# Substitutions at an antibody interface with a DUF3144 protein

The binder, an antibody Fv, covers a largely helical surface of a bacterial DUF3144 domain-containing protein, where acidic side chains lie among aromatic and aliphatic ones.

Target: MTHDDRDNETWLLDATDEIVSAKAEIGFAAMTSIQRVTYCLWVADYGMRNAGDLTTAIDLFASFMRDGHVAAKEAGLPHSAHMFSLSIADLEARYLGLFDGVVNEIRAV

Starting design: VH: QVQLVQSGAEVKKPGASVKVSCKASGYTRRVLGINWVRQAPGQGLEWMGEIIIPSGETYYDEKFQGRVTMTRDTSISTAYMELSRLRSDDTAVYYCARDIFTYNGFEDYWGQGTTVTVSS VL: DIQMTQSPSFLSASVGDRVTITCRASQSISNRLAWYQQKPEKAPKRLIYKASNLLSGVPSRFSGSGSGTEFTLTISSLQPEDFATYYCQQNSGFYKTFGQGTKLEIK

A model of the two together, with the target as the first chain:
């Protein structure tokens, strides 16, 4: 199949299985920039979808905003970099609206 | 649409363990976290803990730390809560629950509850 | 380790009354508070999230307010189907806490 027609929520959860395994095996720092931005996106997604805010995201991976921003810039992903540059309050207000643009950007790599 | 179906009622003696299952049906890949909540007869709701389904990470209320273990088997879309060294005051209905935040607010799903009776 | 205290523990009111239930947190939880309704022998149902947002399908007579440490649930015109026990829950992180509950009886 040359096209992946999964919706973005499903795609991210599938990607998370691989990313969580990679992080456990080689550590966050050894992952590629795409893997690192995807992990930080999952951390944000978990917090937002489970709590409606980023409190549990911070508890999961305290540096997810900073590390997501760094990884997005390294990978040349402007929508992802923009999202991870927001304040916590701004991201909480905007996350659901930014989600598809960020995932589409990552999937295009 | 997601439904949470729990295992049946259990009768246990003090000192034993109980393991309650919670099976998700429907689109299970969107079940990100499962909370466990109990309610003793005539009493209020008591949060026990949460398991993060993708990672397996767990967070337990300190009251249950050391006695509770939450696990999952993603191949059969099932979460488990095991409570050890049971006492009579562990008699309660045990619920699994999950919620997901969407544009429409939270979508909450609760299992039907599992009655655990601990008596000598 | 955030504790939640509800008041009153028991409330008796008539159809049409305006009722208010309060919840106090032992430390600030910002707006990370939910309200649940539980009817006898049923699982709880969330009514309100983030202190003041009604879930879809919840009647508009229900409202929530507050932030920080003090929160209220208000039913503006009590209906017979509102007989239930109400719980607040703080959810400002992975560790959640329910209040002890308020049993609402209809006269």
């Amino acid at each position: 199949m040359t096209h992946d027609d999964r919706d973005n929520e499903t795609w991210l959860l599938d990607a998370t299985d691989e990313i969580v395994s990679a992080k456990a095996e080689i550590g966050f720092a050894a992952m590629t920039s795409i893997q690192r931005v995807t992990y930080c996106l999952w951390v944000a997604d978990y917090g937002m979808r489970n709590a409606g805010d980023l409190t549990t995201a911070i508890d999961l991976f305290a540096s997810f905003m900073r590390d997501g921003h760094v990884a997005a810039k390294e990978a040349g992903l402007p929508h992802s970099a923009h999202m991870f540059s927001l304040s916590i309050a701004d991201l909480e207000a905007r996350y659901l609206g930014l989600f598809d643009g960020v995932v589409n950007e990552i999937r295009a790599v | 649409q997601v439904q949470l179906v729990q295992s049946g009622a259990e009768v246990k003696k003090p000192g034993a363990s109980v393991k309650v299952s919670c099976k998700a049906s429907g689109y299970t890949r969107r079940v990100l976290g499962i909370n466990w909540v109990r309610q003793a007869p005539g009493q209020g709701l008591e949060w026990m803990g949460e398991i993060i389904i993708p990672s397996g990470e767990t967070y337990y209320d300190e009251k249950f730390q050391g006695r509770v273990t939450m696990t999952r088997d993603t191949s059969i879309s099932t979460a488990y809560m095991e409570l050890s060294r049971l006492r009579s005051d562990d008699t309660a209905v045990y619920y699994c629950a999950r919620d997901i935040f969407t544009y429409n607010g939270f979508e909450d799903y609760w299992g039907q509850g599992t009655t655990v009776t601990v008596s000598s | 380790d955030i504790q939640m205290t509800q008041s009153p523990s028991f409330l008796s009111a008539s159809v049409g009354d305006r009722v208010t239930i309060t919840c106090r947190a032992s430390q600030s939880i910002s707006n990370r508070l939910a309200w649940y309704q539980q009817k006898p022998e049923k699982a709880p149902k969330r009514l309100i999230y983030k202190a003041s947002n009604l879930l879809s399908g919840v009647p508009s007579r229900f409202s929530g307010s507050g932030s920080g440490t003090e929160f209220t649930l208000t039913i503006s015109s009590l209906q017979p189907e509102d007989f239930a026990t109400y719980y607040c829950q703080q959810n400002s992180g992975f560790y959640k806490t329910f209040g002890q509950g308020t049993k609402l009886e209809i006269k």

All structures, and the effect of every substitution, are inferred by computation rather than measured. Numbering is sequential along each chain, and residues without a chain label belong to the target. Each design is built on and compared with the incumbent, the best design so far.

## Heavy-chain E50K and S55K

Heavy-chain E50, which hydrogen-bonds to Y46, and heavy-chain S55, which grazes V20 and W42, both become lysine in CDR-H2. On balance, predicted binding is unaffected, and the incumbent stays. Heavy-chain K55 rests against V20 while the bond to Y46 disappears, so gain and loss may cancel.

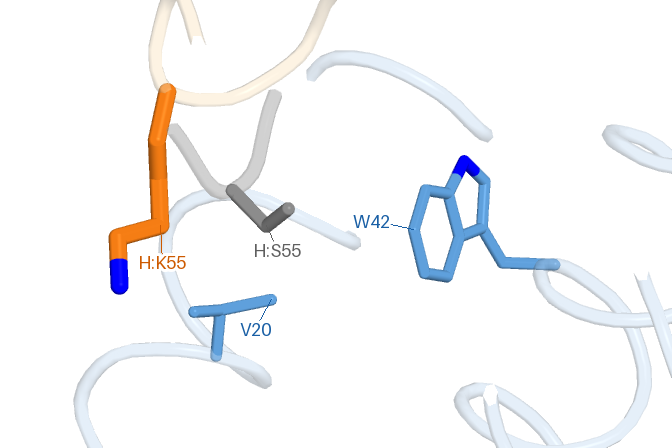
Heavy-chain S55K beside V20 and W42, with the old side chain gray, the new one orange and target residues blue. Only one of the repeated predictions is pictured each time, with dashes for its possible hydrogen bonds; some don't hold up in repeat predictions, and the text doesn't count them.

## Heavy-chain I52L and F101M

Leucine replaces heavy-chain I52, which contacts W42, Y46 and L60. Methionine replaces heavy-chain F101 of CDR-H3, which nestles among M48, R49, G52 and L96 and shares a backbone hydrogen bond with R49. Predicted affinity is compromised, and both are dropped. No reliable complex emerges; either site may be sensitive to side-chain shape.

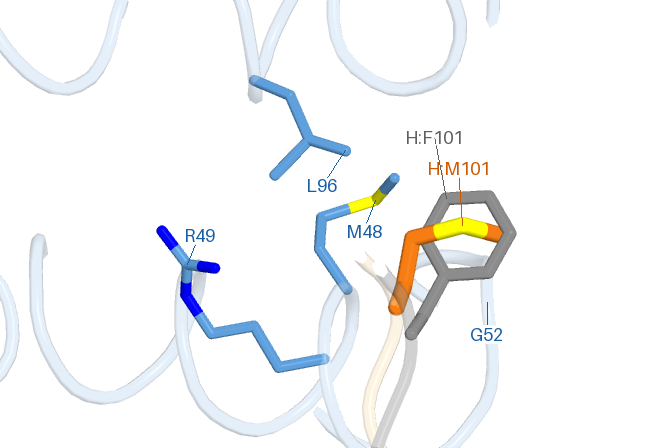
Heavy-chain F101M with M48, R49, G52 and L96.

## Heavy-chain S55W and F101I

Heavy-chain S55, at the margin of V20 and W42, becomes tryptophan, while heavy-chain F101, against M48 and L96, becomes isoleucine. The modelled hold is looser than the incumbent's. The binding geometry is uncertain, and added bulk cannot be separated from loss of the phenyl ring.

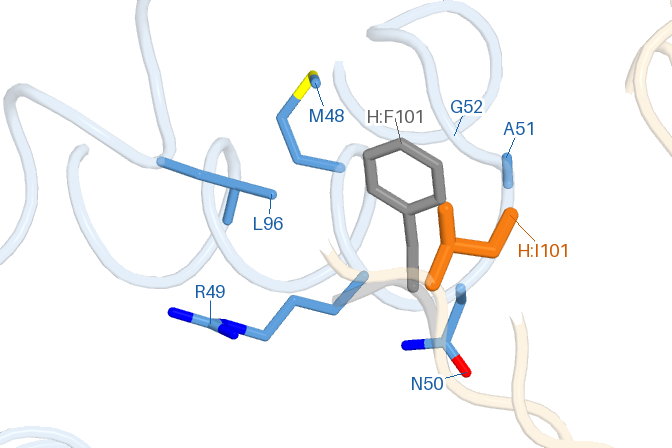
Heavy-chain F101I with the M48–G52 stretch and L96.

## Heavy-chain E50T and F101D

Threonine replaces heavy-chain E50, the partner of Y46, and aspartate replaces heavy-chain F101 beside M48 and L96. The net prediction is poorer binding. No dependable structure results, although placing a carboxylate among nonpolar groups is plausibly costly.

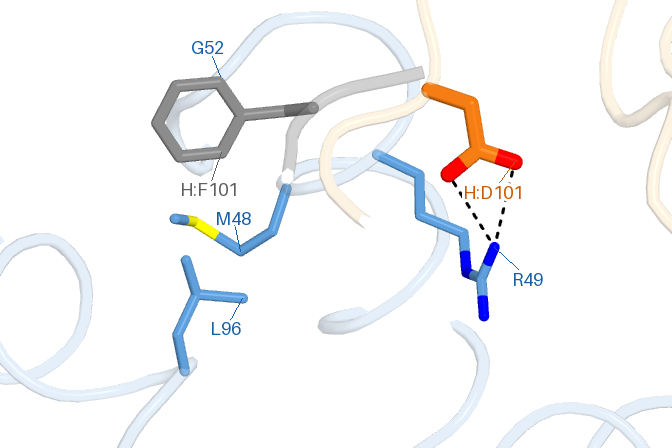
Heavy-chain F101D with M48, R49, G52 and L96.

## Light-chain R32T and G93T

Light-chain R32 in CDR-L1 forms salt bridges with D53 and E92, and light-chain G93 in CDR-L3 skims T55, T56 and D59; both become threonine. Expected affinity falls, so the starting design remains the incumbent. The new contacts are unresolved, but neutral threonine cannot sustain the salt bridges, which may contribute.

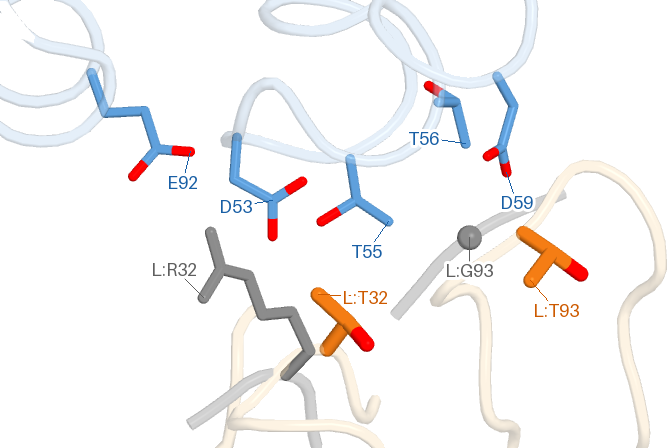
Light-chain R32T and G93T with D53, T55, T56, D59 and E92.

## Heavy-chain I100Y and light-chain G93L

Tyrosine replaces heavy-chain I100, which leans on R49 from CDR-H3, and leucine replaces light-chain G93 near T55, T56 and D59. The computed hold stays about as it was, and neither is retained. The tyrosine keeps the R49 contact and hydrogen-bonds to E9, a gain perhaps offset as light-chain F94 loses its packing with Y46.

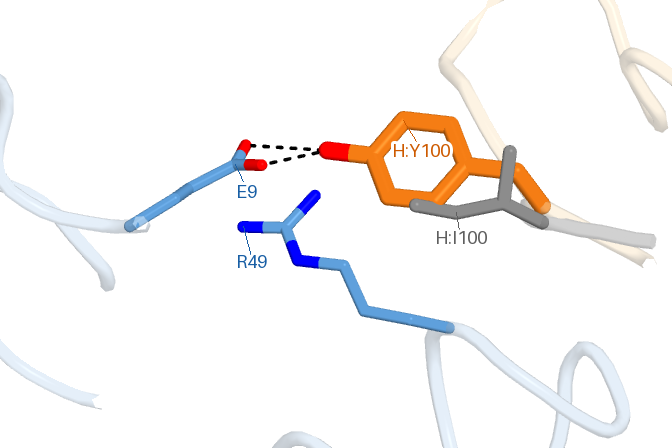
Heavy-chain I100Y with E9 and R49.

## Heavy-chain L32R

In CDR-H1, arginine replaces heavy-chain L32, which contacts L13, Y46, R49 and N50. The result is greatly improved predicted binding, and this design becomes the incumbent.

The arginine still lies along L13, Y46 and R49, but also forms salt bridges with E9 and D45. Pairing with these acids apparently outweighs the nearby positive charge of R49. Elsewhere, backbone hydrogen bonds appear from light-chain G93 to T55 and from light-chain F94 to D59.

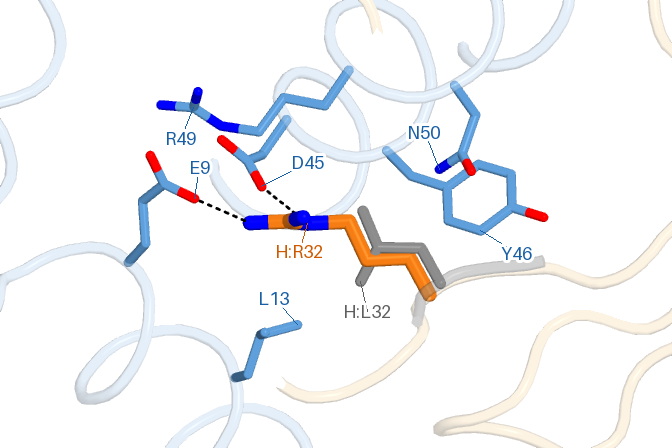
Heavy-chain L32R with E9, L13, D45, Y46, R49 and N50.

## Heavy-chain R32W

Heavy-chain R32, bridging E9 and D45, becomes tryptophan. Predicted affinity is severely compromised, and arginine stays. The binder cannot be placed reliably; a rigid, neutral indole presumably forfeits the charge pairing and may also crowd the site.

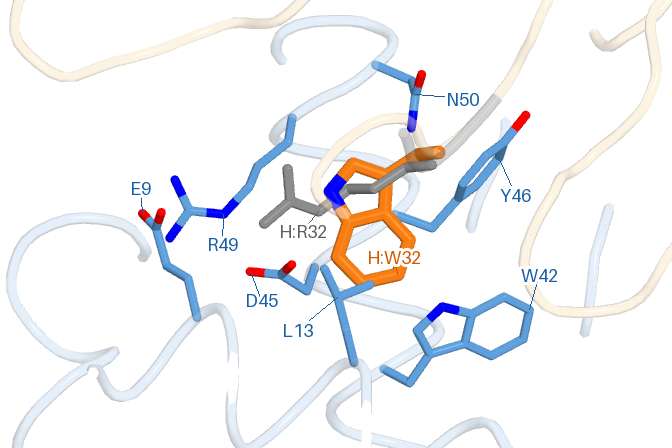
Heavy-chain R32W with E9, L13, W42, D45, Y46 and R49.

## Heavy-chain R32Y and P54A

Tyrosine replaces the same salt-bridging arginine, and alanine replaces heavy-chain P54, which meets T16 and W42 from CDR-H2. The pair loosens the modelled hold and is set aside. Tyrosine contacts L13, Y46, R49 and N50 without pairing with the acids, while alanine retains only W42. Either loss could contribute.

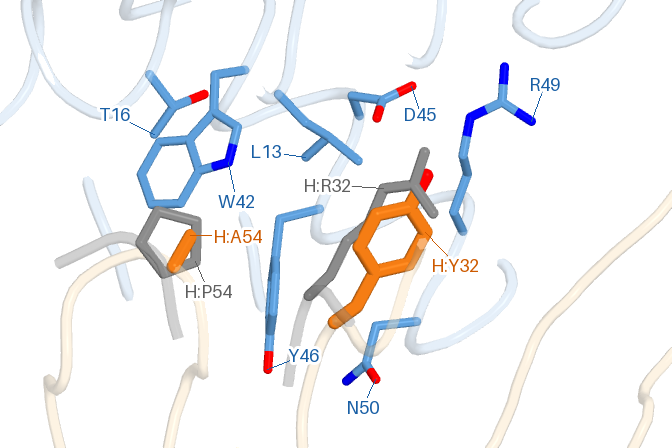
Heavy-chain R32Y and P54A with L13, T16, W42, D45, Y46 and R49.

## Heavy-chain R30K and light-chain K50R

Heavy-chain R30 of CDR-H1, resting on L13 in the incumbent, becomes lysine. Light-chain K50 of CDR-L2, hydrogen-bonded to the G52 backbone, becomes arginine. Overall, predicted binding improves, and both are carried forward.

Heavy-chain K30 keeps the L13 contact and forms salt bridges with D7 and E9, as arginine does in the starting design. Light-chain R50 simply preserves the G52 bond, so the contacts point tentatively to the heavy-chain substitution.

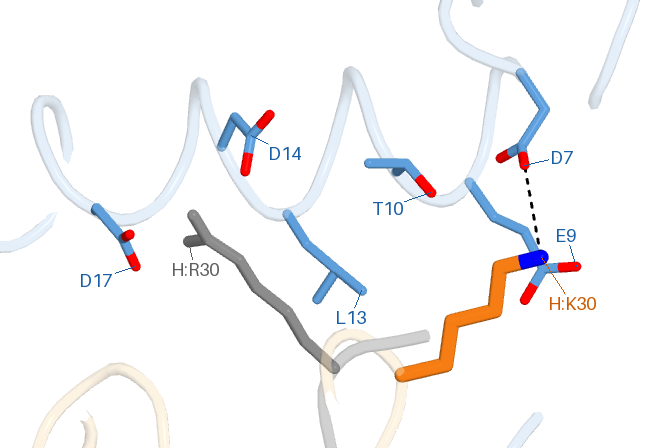
Heavy-chain R30K with D7, E9, T10, L13, D14 and D17.

## Light-chain R50K

Light-chain R50, bonded to the G52 backbone, reverts to lysine. Computed affinity is essentially unaltered, and the incumbent keeps arginine. Either side chain donates the hydrogen bond, which suggests that heavy-chain R30K accounts for the preceding gain.

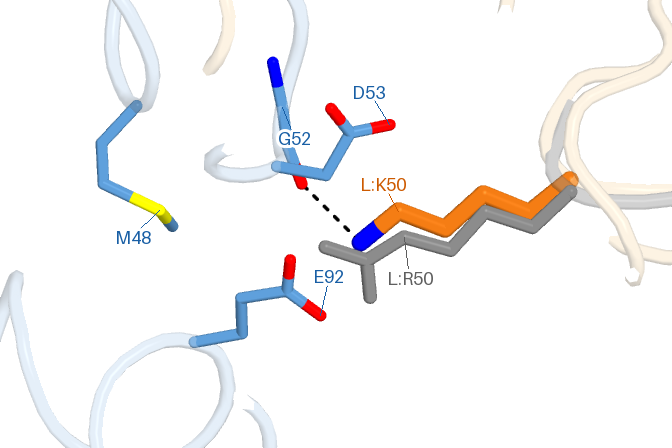
Light-chain R50K with M48, G52, D53 and E92.

## Light-chain G93L

Leucine replaces light-chain G93, whose backbone now hydrogen-bonds to T55. The predicted hold is far looser, and glycine stays. Leucine loses the bond and only brushes T55, T56 and D59, perhaps because a side chain prevents the loop's close approach. Its earlier tolerance, alongside heavy-chain I100Y, occurs in a background with no such bond to lose.

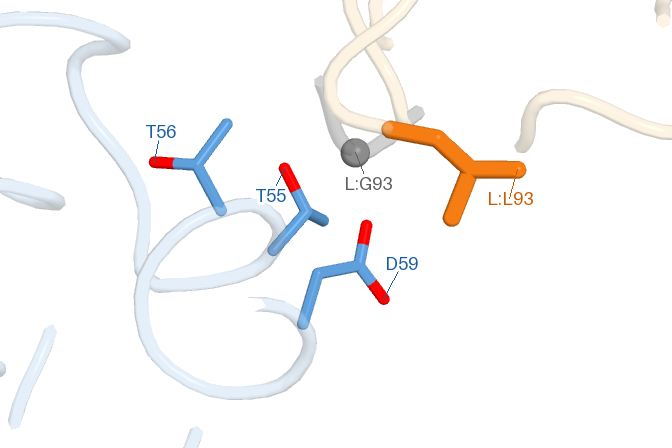
Light-chain G93L with T55, T56 and D59.

## Heavy-chain I100V and light-chain G93R

Heavy-chain I100, now only glancing off R49, becomes valine, and light-chain G93, bonded to T55, becomes arginine. Taken together, they give poorer predicted binding and are dropped. Valine remains marginal, while arginine gains a salt bridge with D59 but loses the T55 bond, seemingly an unfavorable exchange.

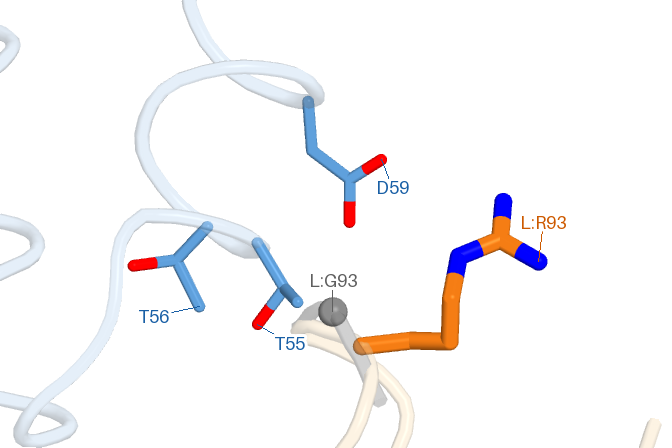
Light-chain G93R with T55, T56 and D59.

## Light-chain R50K and G93L

Lysine replaces light-chain R50, the partner of G52, and leucine replaces light-chain G93, the partner of T55. Expected affinity drops sharply, and the incumbent stands. The G52 bond survives, the T55 bond is lost, and CDR-H1 contacts rearrange around D14. The two single substitutions implicate the leucine.

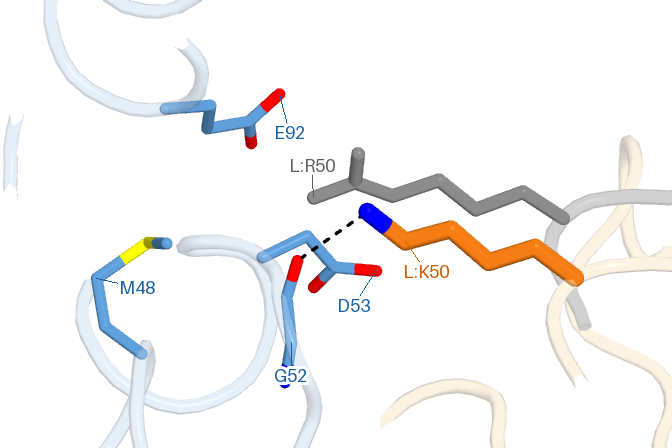
Light-chain R50K with M48, G52, D53 and E92.

## Heavy-chain P54L and Y103N

Heavy-chain P54, here contacting only W42, becomes leucine. Heavy-chain Y103 of CDR-H3, which lies against L96 and hydrogen-bonds to the backbones of L96 and G97, becomes asparagine. The modelled hold tightens, and both enter the incumbent.

Leucine spreads across L13, T16, D17, V20 and W42, whereas asparagine scarcely reaches L96. Hydrogen bonds also appear from heavy-chain Y27 to T10 and from the heavy-chain G33 backbone to N50. Broader nonpolar packing is the likelier cause, although neither substitution is tested alone.

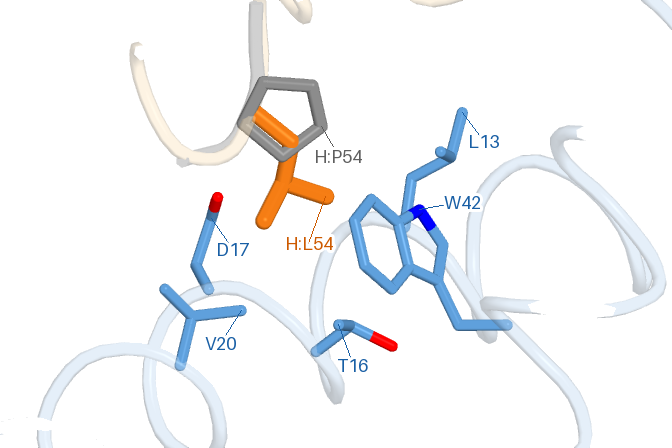
Heavy-chain P54L with L13, T16, D17, V20 and W42.

## Heavy-chain E50P and F101Y

Proline replaces heavy-chain E50, bonded to Y46, and tyrosine replaces heavy-chain F101 among M48, R49, G52 and L96. In sum, predicted binding is unaffected, and neither is adopted. Proline makes no persistent contact, while tyrosine reproduces the phenylalanine's packing and backbone bond. The site seems to accept either ring, and the Y46 bond appears dispensable.

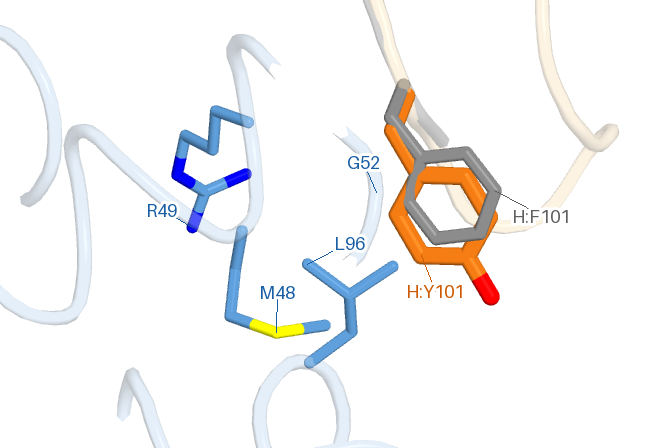
Heavy-chain F101Y with M48, R49, G52 and L96.

## Heavy-chain I52Y and light-chain N91D

Heavy-chain I52, seated against W42, Y46 and L60, becomes tyrosine, and light-chain N91 of CDR-L3, just within reach of T55, becomes aspartate. Predicted affinity is heavily compromised, and both are rejected. With no trustworthy complex, the cause remains open: the ring may be too large, or the added charge unwelcome near an acidic surface.

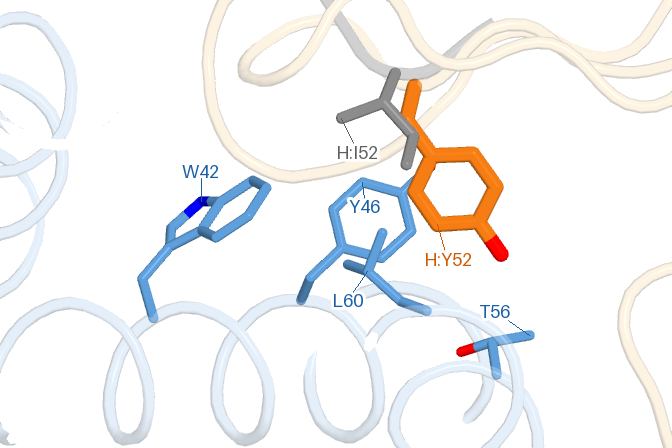
Heavy-chain I52Y, overlaid on the earlier design's pose, with W42, Y46, T56 and L60.

## What the target favors

The best design carries heavy-chain R30K, L32R, P54L and Y103N with light-chain K50R, and is predicted to bind far better than the starting design.

Final design: VH: QVQLVQSGAEVKKPGASVKVSCKASGYTRKVRGINWVRQAPGQGLEWMGEIIILSGETYYDEKFQGRVTMTRDTSISTAYMELSRLRSDDTAVYYCARDIFTNNGFEDYWGQGTTVTVSS VL: DIQMTQSPSFLSASVGDRVTITCRASQSISNRLAWYQQKPEKAPKRLIYRASNLLSGVPSRFSGSGSGTEFTLTISSLQPEDFATYYCQQNSGFYKTFGQGTKLEIK

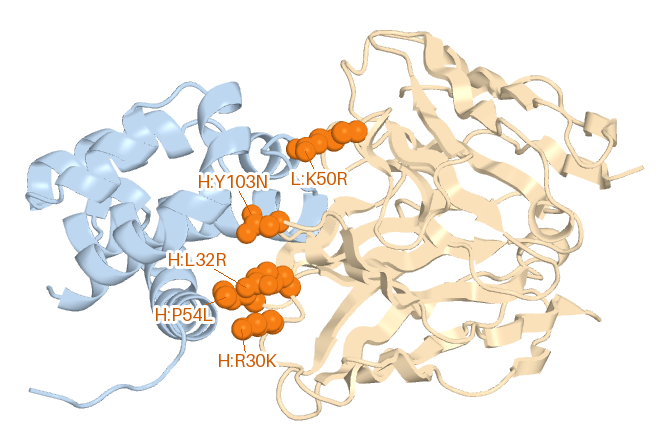
The final complex, with the target pale blue, the binder pale orange and side chains that differ from the start as orange spheres.

The predictions favor positive charge in CDR-H1. The clearest case is arginine at heavy-chain position 32, which reaches E9 and D45 while preserving nonpolar contact. Heavy-chain K30 pairs with D7 and E9, and the untested heavy-chain R29 with D14 and D17. Light-chain R32 similarly engages D53 and E92.

Around W42, Y46 and L60, the favored arrangement is hydrophobic: isoleucine at heavy-chain position 52, leucine at heavy-chain position 54 and the unvaried light-chain F94. Beside M48 and L96, heavy-chain position 101 appears to prefer phenylalanine or tyrosine. These heavy-chain preferences rest on paired substitutions and are less certain. Light-chain position 93 is best left as glycine, with its backbone bonded to T55, whereas light-chain position 50 accepts lysine or arginine.

The predictions argue against aromatic residues at heavy-chain position 32 and bulky side chains at light-chain position 93. More tentatively, they disfavor removing the ring of heavy-chain F101, reshaping heavy-chain I52 or neutralizing light-chain R32.